How can a binder grip a surface where charged side chains stand among nonpolar ones? Covering the nonpolar patches is usually favorable, but any charge buried along with them needs a partner to replace the water it loses. This is the problem posed by a largely helical site on tRNA(adenine(34)) deaminase from Gammaproteobacteria.

The target sequence: MAQLNKKEREFLDLAYQEALLGLKEGGIPIGSILVVENKVRAKGRNKRIQEHSMIKHGETDCLENTRRKVLPEDLQRATLYTTLSPCSMCAGAILLHKIPRVIVGENKTFEQSELWLKQNQTEVIVVNQEKCIAMMLSFIRKNLKLWGEDIGLTEQQTLNKYKDLFQWI

The starting binder, a nanobody: QVQLVETGGGLVQAGGSLRLSCATSGFNLSNSVMGWYRQAPGKERELVASIFGKDITLYADSVKGRFTISRDNAKNTISLEMNSLKPDDTAVYYCNIWDIDNPDEVNWGQGTQVTVSS

Co-folded model of the target and the binder:
Amino acid sequence: MAQLNKKEREFLDLAYQEALLGLKEGGIPIGSILVVENKVRAKGRNKRIQEHSMIKHGETDCLENTRRKVLPEDLQRATLYTTLSPCSMCAGAILLHKIPRVIVGENKTFEQSELWLKQNQTEVIVVNQEKCIAMMLSFIRKNLKLWGEDIGLTEQQTLNKYKDLFQWI
Amino acid sequence: QVQLVETGGGLVQAGGSLRLSCATSGFNLSNSVMGWYRQAPGKERELVASIFGKDITLYADSVKGRFTISRDNAKNTISLEMNSLKPDDTAVYYCNIWDIDNPDEVNWGQGTQVTVSS
């Protein structure tokens, strides 16, 4: 497990708060924060439920919320904080914008694209905070089909993926 | 009415072993993410080990291969077996529990001191 400095922990906590806001809205609890030079430039959260969106994950919603006010020079110095390891769609957006650094709250409930990011000059730091893990475990257990939809799996595929996590619970 | 009580700390020579125990009440350990943290003087609290789900475990790089986290749901206990102890392991050790149905609520014990002499 990687350790963060105090400022980095504060930024990851802001991403966690976006995830909690999404959960309170009835959505999927994944949040993201874009930081340049120790300043928050945008926040985002998964909006699949709230906006009936197949595209607005925490990371992509965060980038959209920059409203084109964060230019490539700043994006190439940015750190993206996100509560869950990025899917391939979000990793593609990270790579397109050449974001050099991603700090990930946890990768135990989902991991897909970390190797791809690392191989393409994006530093990936996985913290595995217990609160991020607990939040996603709670959601996935109660909303298995919905979570499967968000990561491109049928209900049966989702059951097969997560059976070992929940058999014991 | 939840409780966490750490025991098993003490003074040990480098290379020695200790077993920490966390007695819990008021929790469903099957429904929780559990862990051990430590805090050395002048440093921030850091995660040492975590256990959840079907015995999925996480370890800090500094302790991997030397420490083992476990739980006994029937006895409501969480344990940390610490082997090959180093002076850098000197800290107050805390257990914690996140109930996955109440993820905003973190629960800490009082801590137990581990001191490793050279």

Numbering runs sequentially along each chain and follows no antibody scheme. Every structure and outcome here comes from prediction, and none has been measured. Each trial alters the current lead, the best design up to that point.

What happens when S50G in CDR2 is paired with I100L in CDR3?

Result: a large predicted loss. In the starting design, binder S50 hydrogen-bonds to target E130, while binder I100 rests against target A134, L137, S138 and R141. The variant cannot be placed reliably, so its contacts are unknown. Glycine removes a partner for the acid and leucine branches differently, so either change could be responsible.

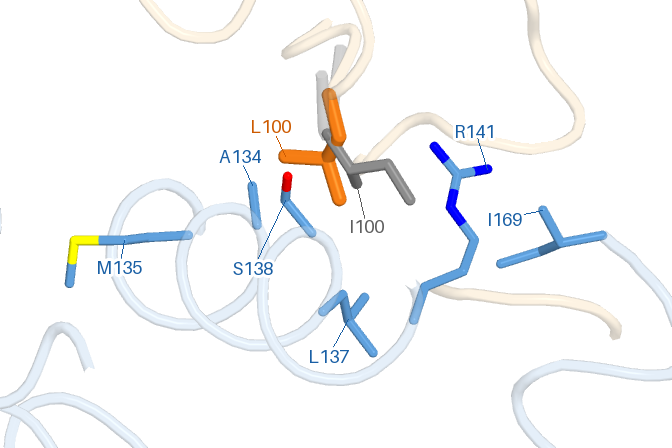
I100L overlaid on the earlier pose, with the old side chain gray, the new one orange, and target residues including A134, L137 and R141 blue. Throughout, dashed lines are the polar contacts of just the one model drawn; a bond that most other predictions lack is treated as absent in the text.

How does the binder fare with two smaller side chains, F52I in CDR2 and W98Y in CDR3?

Result: it is expected to be a stronger binder and becomes the current lead. Binder F52 touches target K108, I133 and L137, whereas I52 meets E130 and I133. Binder I56 takes up the contacts with K108 and L137. At position 98, tyrosine only grazes the target residues that tryptophan covers, E130, K131 and A134. CDR2 may settle better around isoleucine, but neither change can be credited alone.

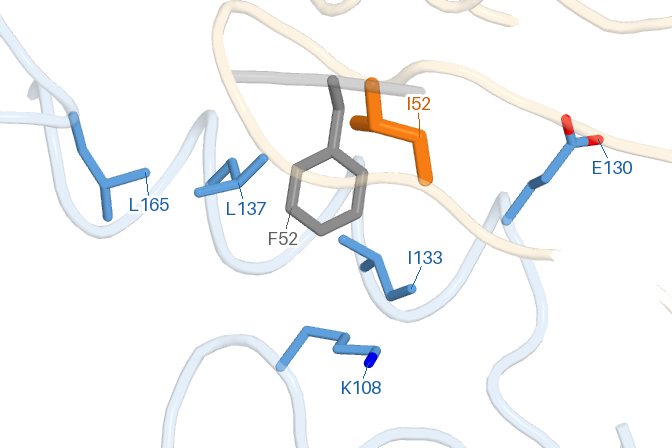
F52I beside target K108, E130, I133 and L137.

What if Y98F then removes the tyrosine's hydroxyl?

Result: a predicted gain, and the change is carried forward. Where tyrosine makes only glancing contact, binder F98 lies against target E130 and A134, although binder Y59 loses a backbone hydrogen bond to target M1. This single change suggests that a plain ring fits the helix better, perhaps because there is no hydroxyl to accommodate.

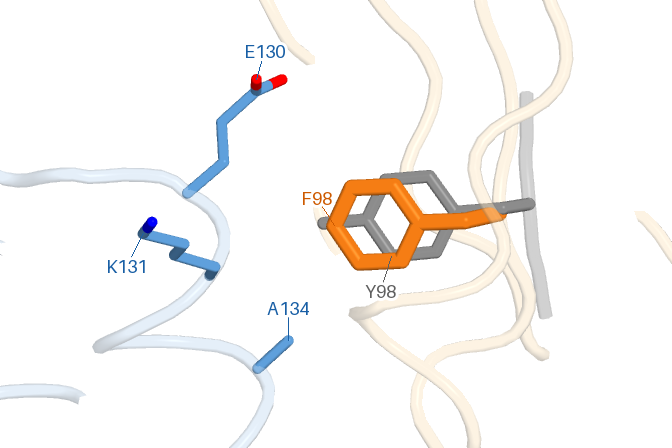
Y98F near target E130, K131 and A134.

What comes of removing a CDR3 charge with D104S?

Result: predicted binding is about the same, so the current lead stays. Binder D104 hydrogen-bonds to target Y16, while serine finds no lasting partner. That bond apparently adds little, possibly because water can replace it.

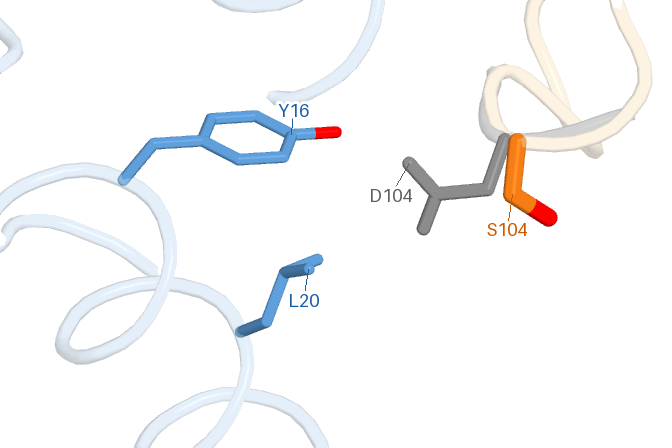
D104S near target Y16 and L20.

Suppose L58E puts an acid in CDR2 while P103I replaces a CDR3 proline?

Result: a much poorer predicted binder. Binder position 58 trades packing against target M1 and I133 for a salt bridge with K108, and position 103 moves from target K131 to A134 and M135. Binder S50 also loses its hydrogen bond to target E130. The new ion pair may not repay the lost nonpolar contact, or the loop may need proline's stiffness.

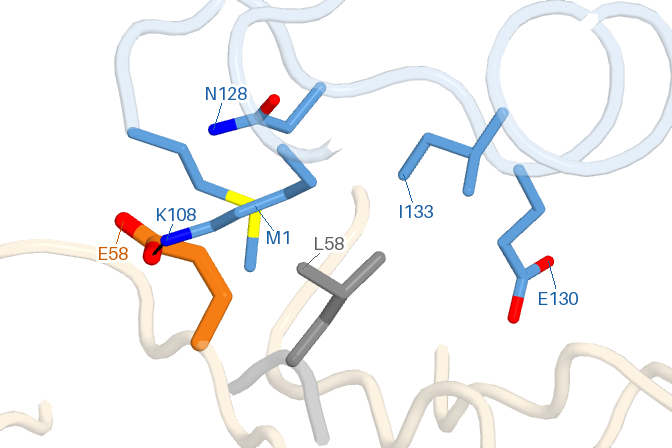
L58E among target M1, K108, N128 and I133.

How about a long nonpolar side chain in CDR3, through D104M?

Result: this variant is expected to be a weaker binder. Methionine gives up the hydrogen bond to target Y16 and lies against Y16 and L20, while binder F98 and I100 both lose contact with target A134. Since serine drops the same bond without penalty, the likelier cause is extra bulk shifting CDR3.

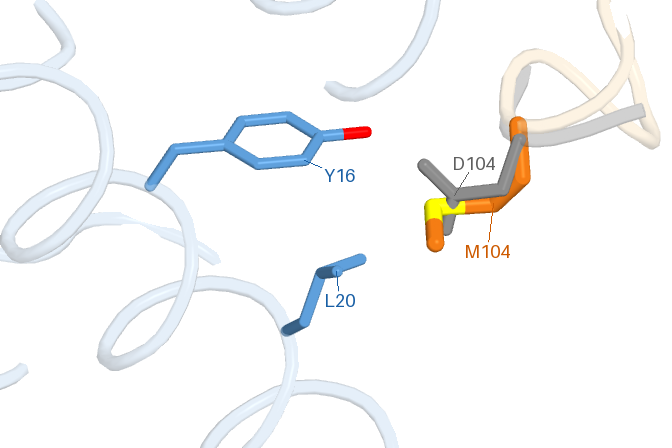
D104M beside target Y16 and L20.

What follows from combining I52A in CDR2 with D101N in CDR3?

Result: a large predicted loss, with no dependable bound arrangement. In the current lead, binder I52 touches target E130 and I133, and binder D101 hydrogen-bonds to target S138 and forms salt bridges with R141 and K142. Alanine has less reach and asparagine has no charge, so two supports may fail together.

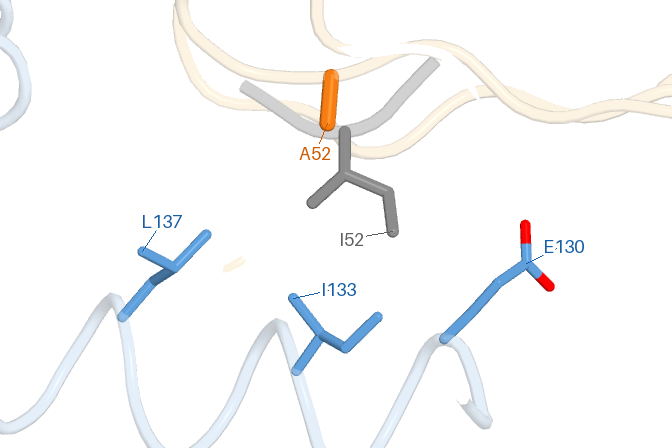
I52A overlaid on the earlier pose, with target E130, I133 and L137.

And if N31G in CDR1 accompanies S50N in CDR2?

Result: the design is expected to be a far weaker binder, and its position on the target is uncertain. Both original residues make hydrogen bonds, binder N31 to target R141 and binder S50 to target E130. Glycine has no side chain to offer, and asparagine may be too large for serine's place. Their effects cannot be separated.

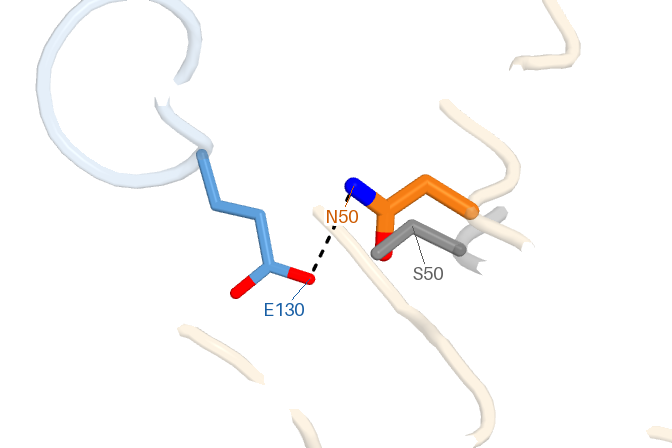
S50N next to target E130.

What does N31H do on its own?

Result: no real change in predicted binding, and the current lead keeps asparagine. Histidine loses the hydrogen bond to target R141 and merely brushes R141 and I169. The bond therefore looks dispensable, which casts suspicion on S50N in the previous trial, though glycine could have its own cost.

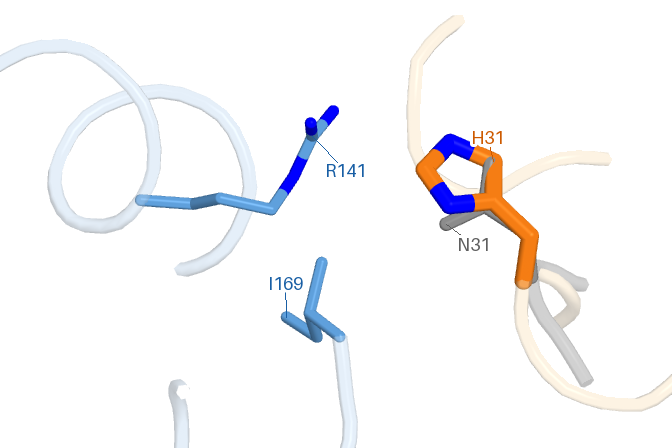
N31H near target R141 and I169.

What if D55R reverses a CDR2 charge while V106Q makes CDR3 more polar?

Result: a better predicted binder, which becomes the current lead. Binder D55 scarcely reaches target W168, but R55 lies against it, and their backbones share a hydrogen bond. Arginine's long, flat-ended side chain often suits an aromatic ring. Binder position 106 has no persistent contact before or after, so R55 is the likelier contributor, though it is not tested alone.

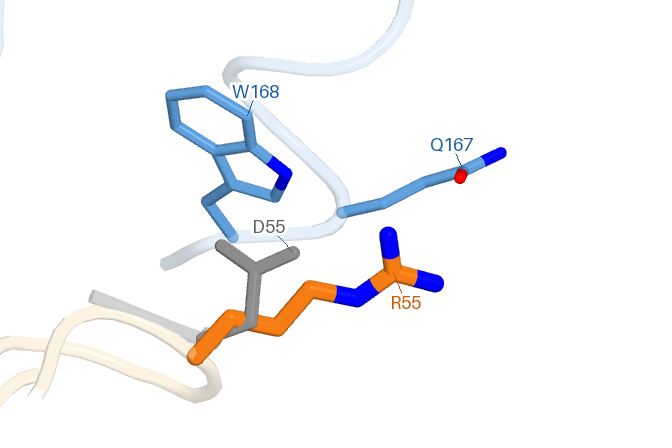
D55R beside target Q167 and W168.

Does trimming CDR1 with S30G make a difference?

Result: the prediction is essentially level, and the change is not kept. Binder S30 only skims target I169, and glycine makes no stable contact, so there seems to be little to lose here.

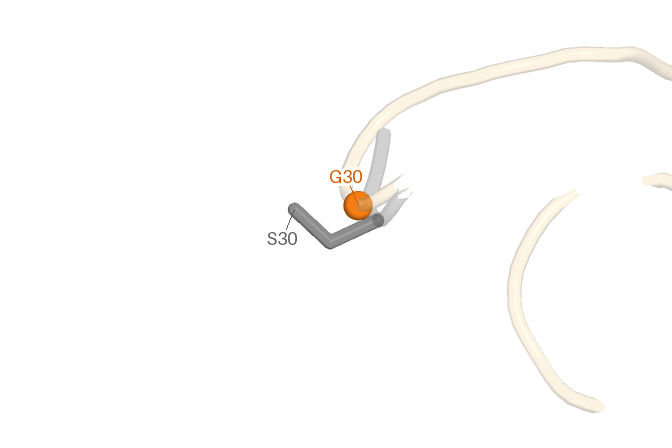
S30G, with no target residue close enough to be drawn.

How do F98Y and D101Q behave together in CDR3?

Result: a large predicted loss. Binder Y98 gains a hydrogen bond to target E130 but loses the ring's contact with A134. Binder Q101 sits only loosely by target S138 and K142, without aspartate's hydrogen bond or salt bridges. Tyrosine has already compared poorly with phenylalanine, and removing the charge plausibly adds to the cost.

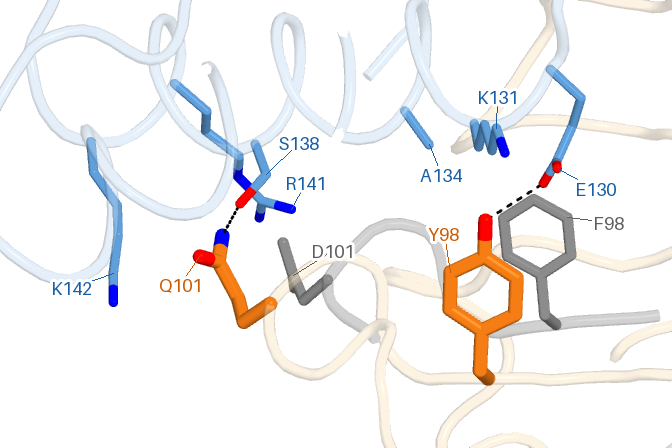
F98Y and D101Q with target E130, A134, S138, R141 and K142.

What about R55M in CDR2 with F98H in CDR3?

Result: the pair makes a much poorer predicted binder. Binder M55 still touches target W168 but lacks the backbone hydrogen bond, and H98 hardly meets target E130 and A134. The smaller, more polar ring probably covers the helix less well than phenylalanine, although both changes may contribute.

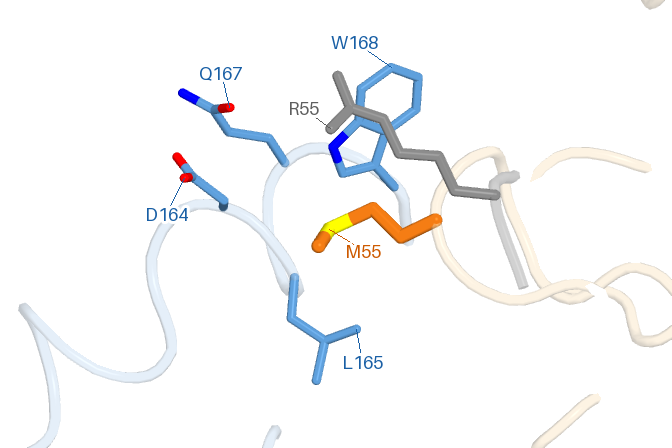
R55M near target D164, L165, Q167 and W168.

What happens when I56L moves a side-chain branch in CDR2?

Result: a predicted gain, making this the current lead. Binder I56 contacts target K108 and W168, whereas L56 rests on I169. The two residues have the same size and similar chemistry, so shape is the probable reason, though the contacts alone do not show why the exchange helps.

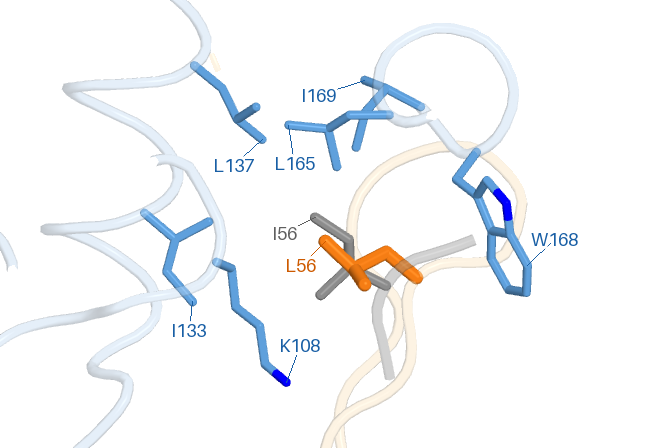
I56L among target K108, L165, W168 and I169.

How does CDR2 respond to two aromatic rings, S50Y and I52F?

Result: a weaker binder is expected, and neither change is kept. Binder F52 extends its contact from target I133 alone to E130, A134 and L137 as well. Binder Y50 still touches target E130 but loses serine's hydrogen bond. Broader packing seemingly fails to offset the lost bond or the crowding.

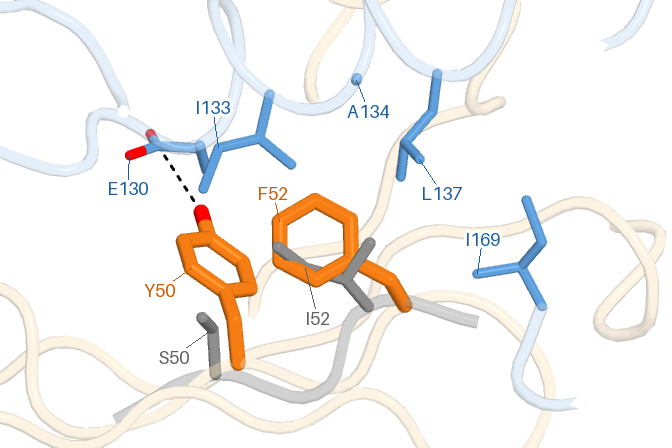
S50Y and I52F with target E130, I133, A134 and L137.

The best design overall carries F52I, D55R, I56L, W98F and V106Q. It is a far better predicted binder than the starting nanobody, and its interface is modelled with confidence.

Its sequence: QVQLVETGGGLVQAGGSLRLSCATSGFNLSNSVMGWYRQAPGKERELVASIIGKRLTLYADSVKGRFTISRDNAKNTISLEMNSLKPDDTAVYYCNIFDIDNPDEQNWGQGTQVTVSS

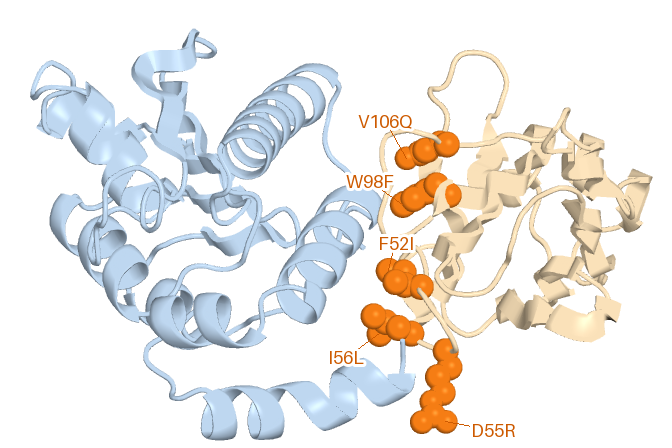
The final complex, with the target pale blue, the binder pale orange, and side chains that differ from the start as orange spheres.

The predictions favor a binder that meets the target's charges with suitable partners and covers the surface between them with well-fitted nonpolar groups. Target E130 takes hydrogen bonds from binder Y37 and the small S50, while target R141 and K142 pair with binder D101. Along that helix, binder I52, F98 and I100 supply the packing, with the clearest evidence for phenylalanine over tyrosine at 98. At the target's end, W168 and I169 are held by backbone hydrogen bonds and packing from binder K54, R55 and L56, with leucine preferred over isoleucine at 56.

Binder positions 30, 31 and 104 allow some variation, but the predictions disfavor methionine at 104. They also argue against polar rings at 98 and against replacing S50 or neutralizing D101, although those last two lessons rest on paired changes. Above all, they favor adding contacts only where the partners of the target's charged residues stay in place.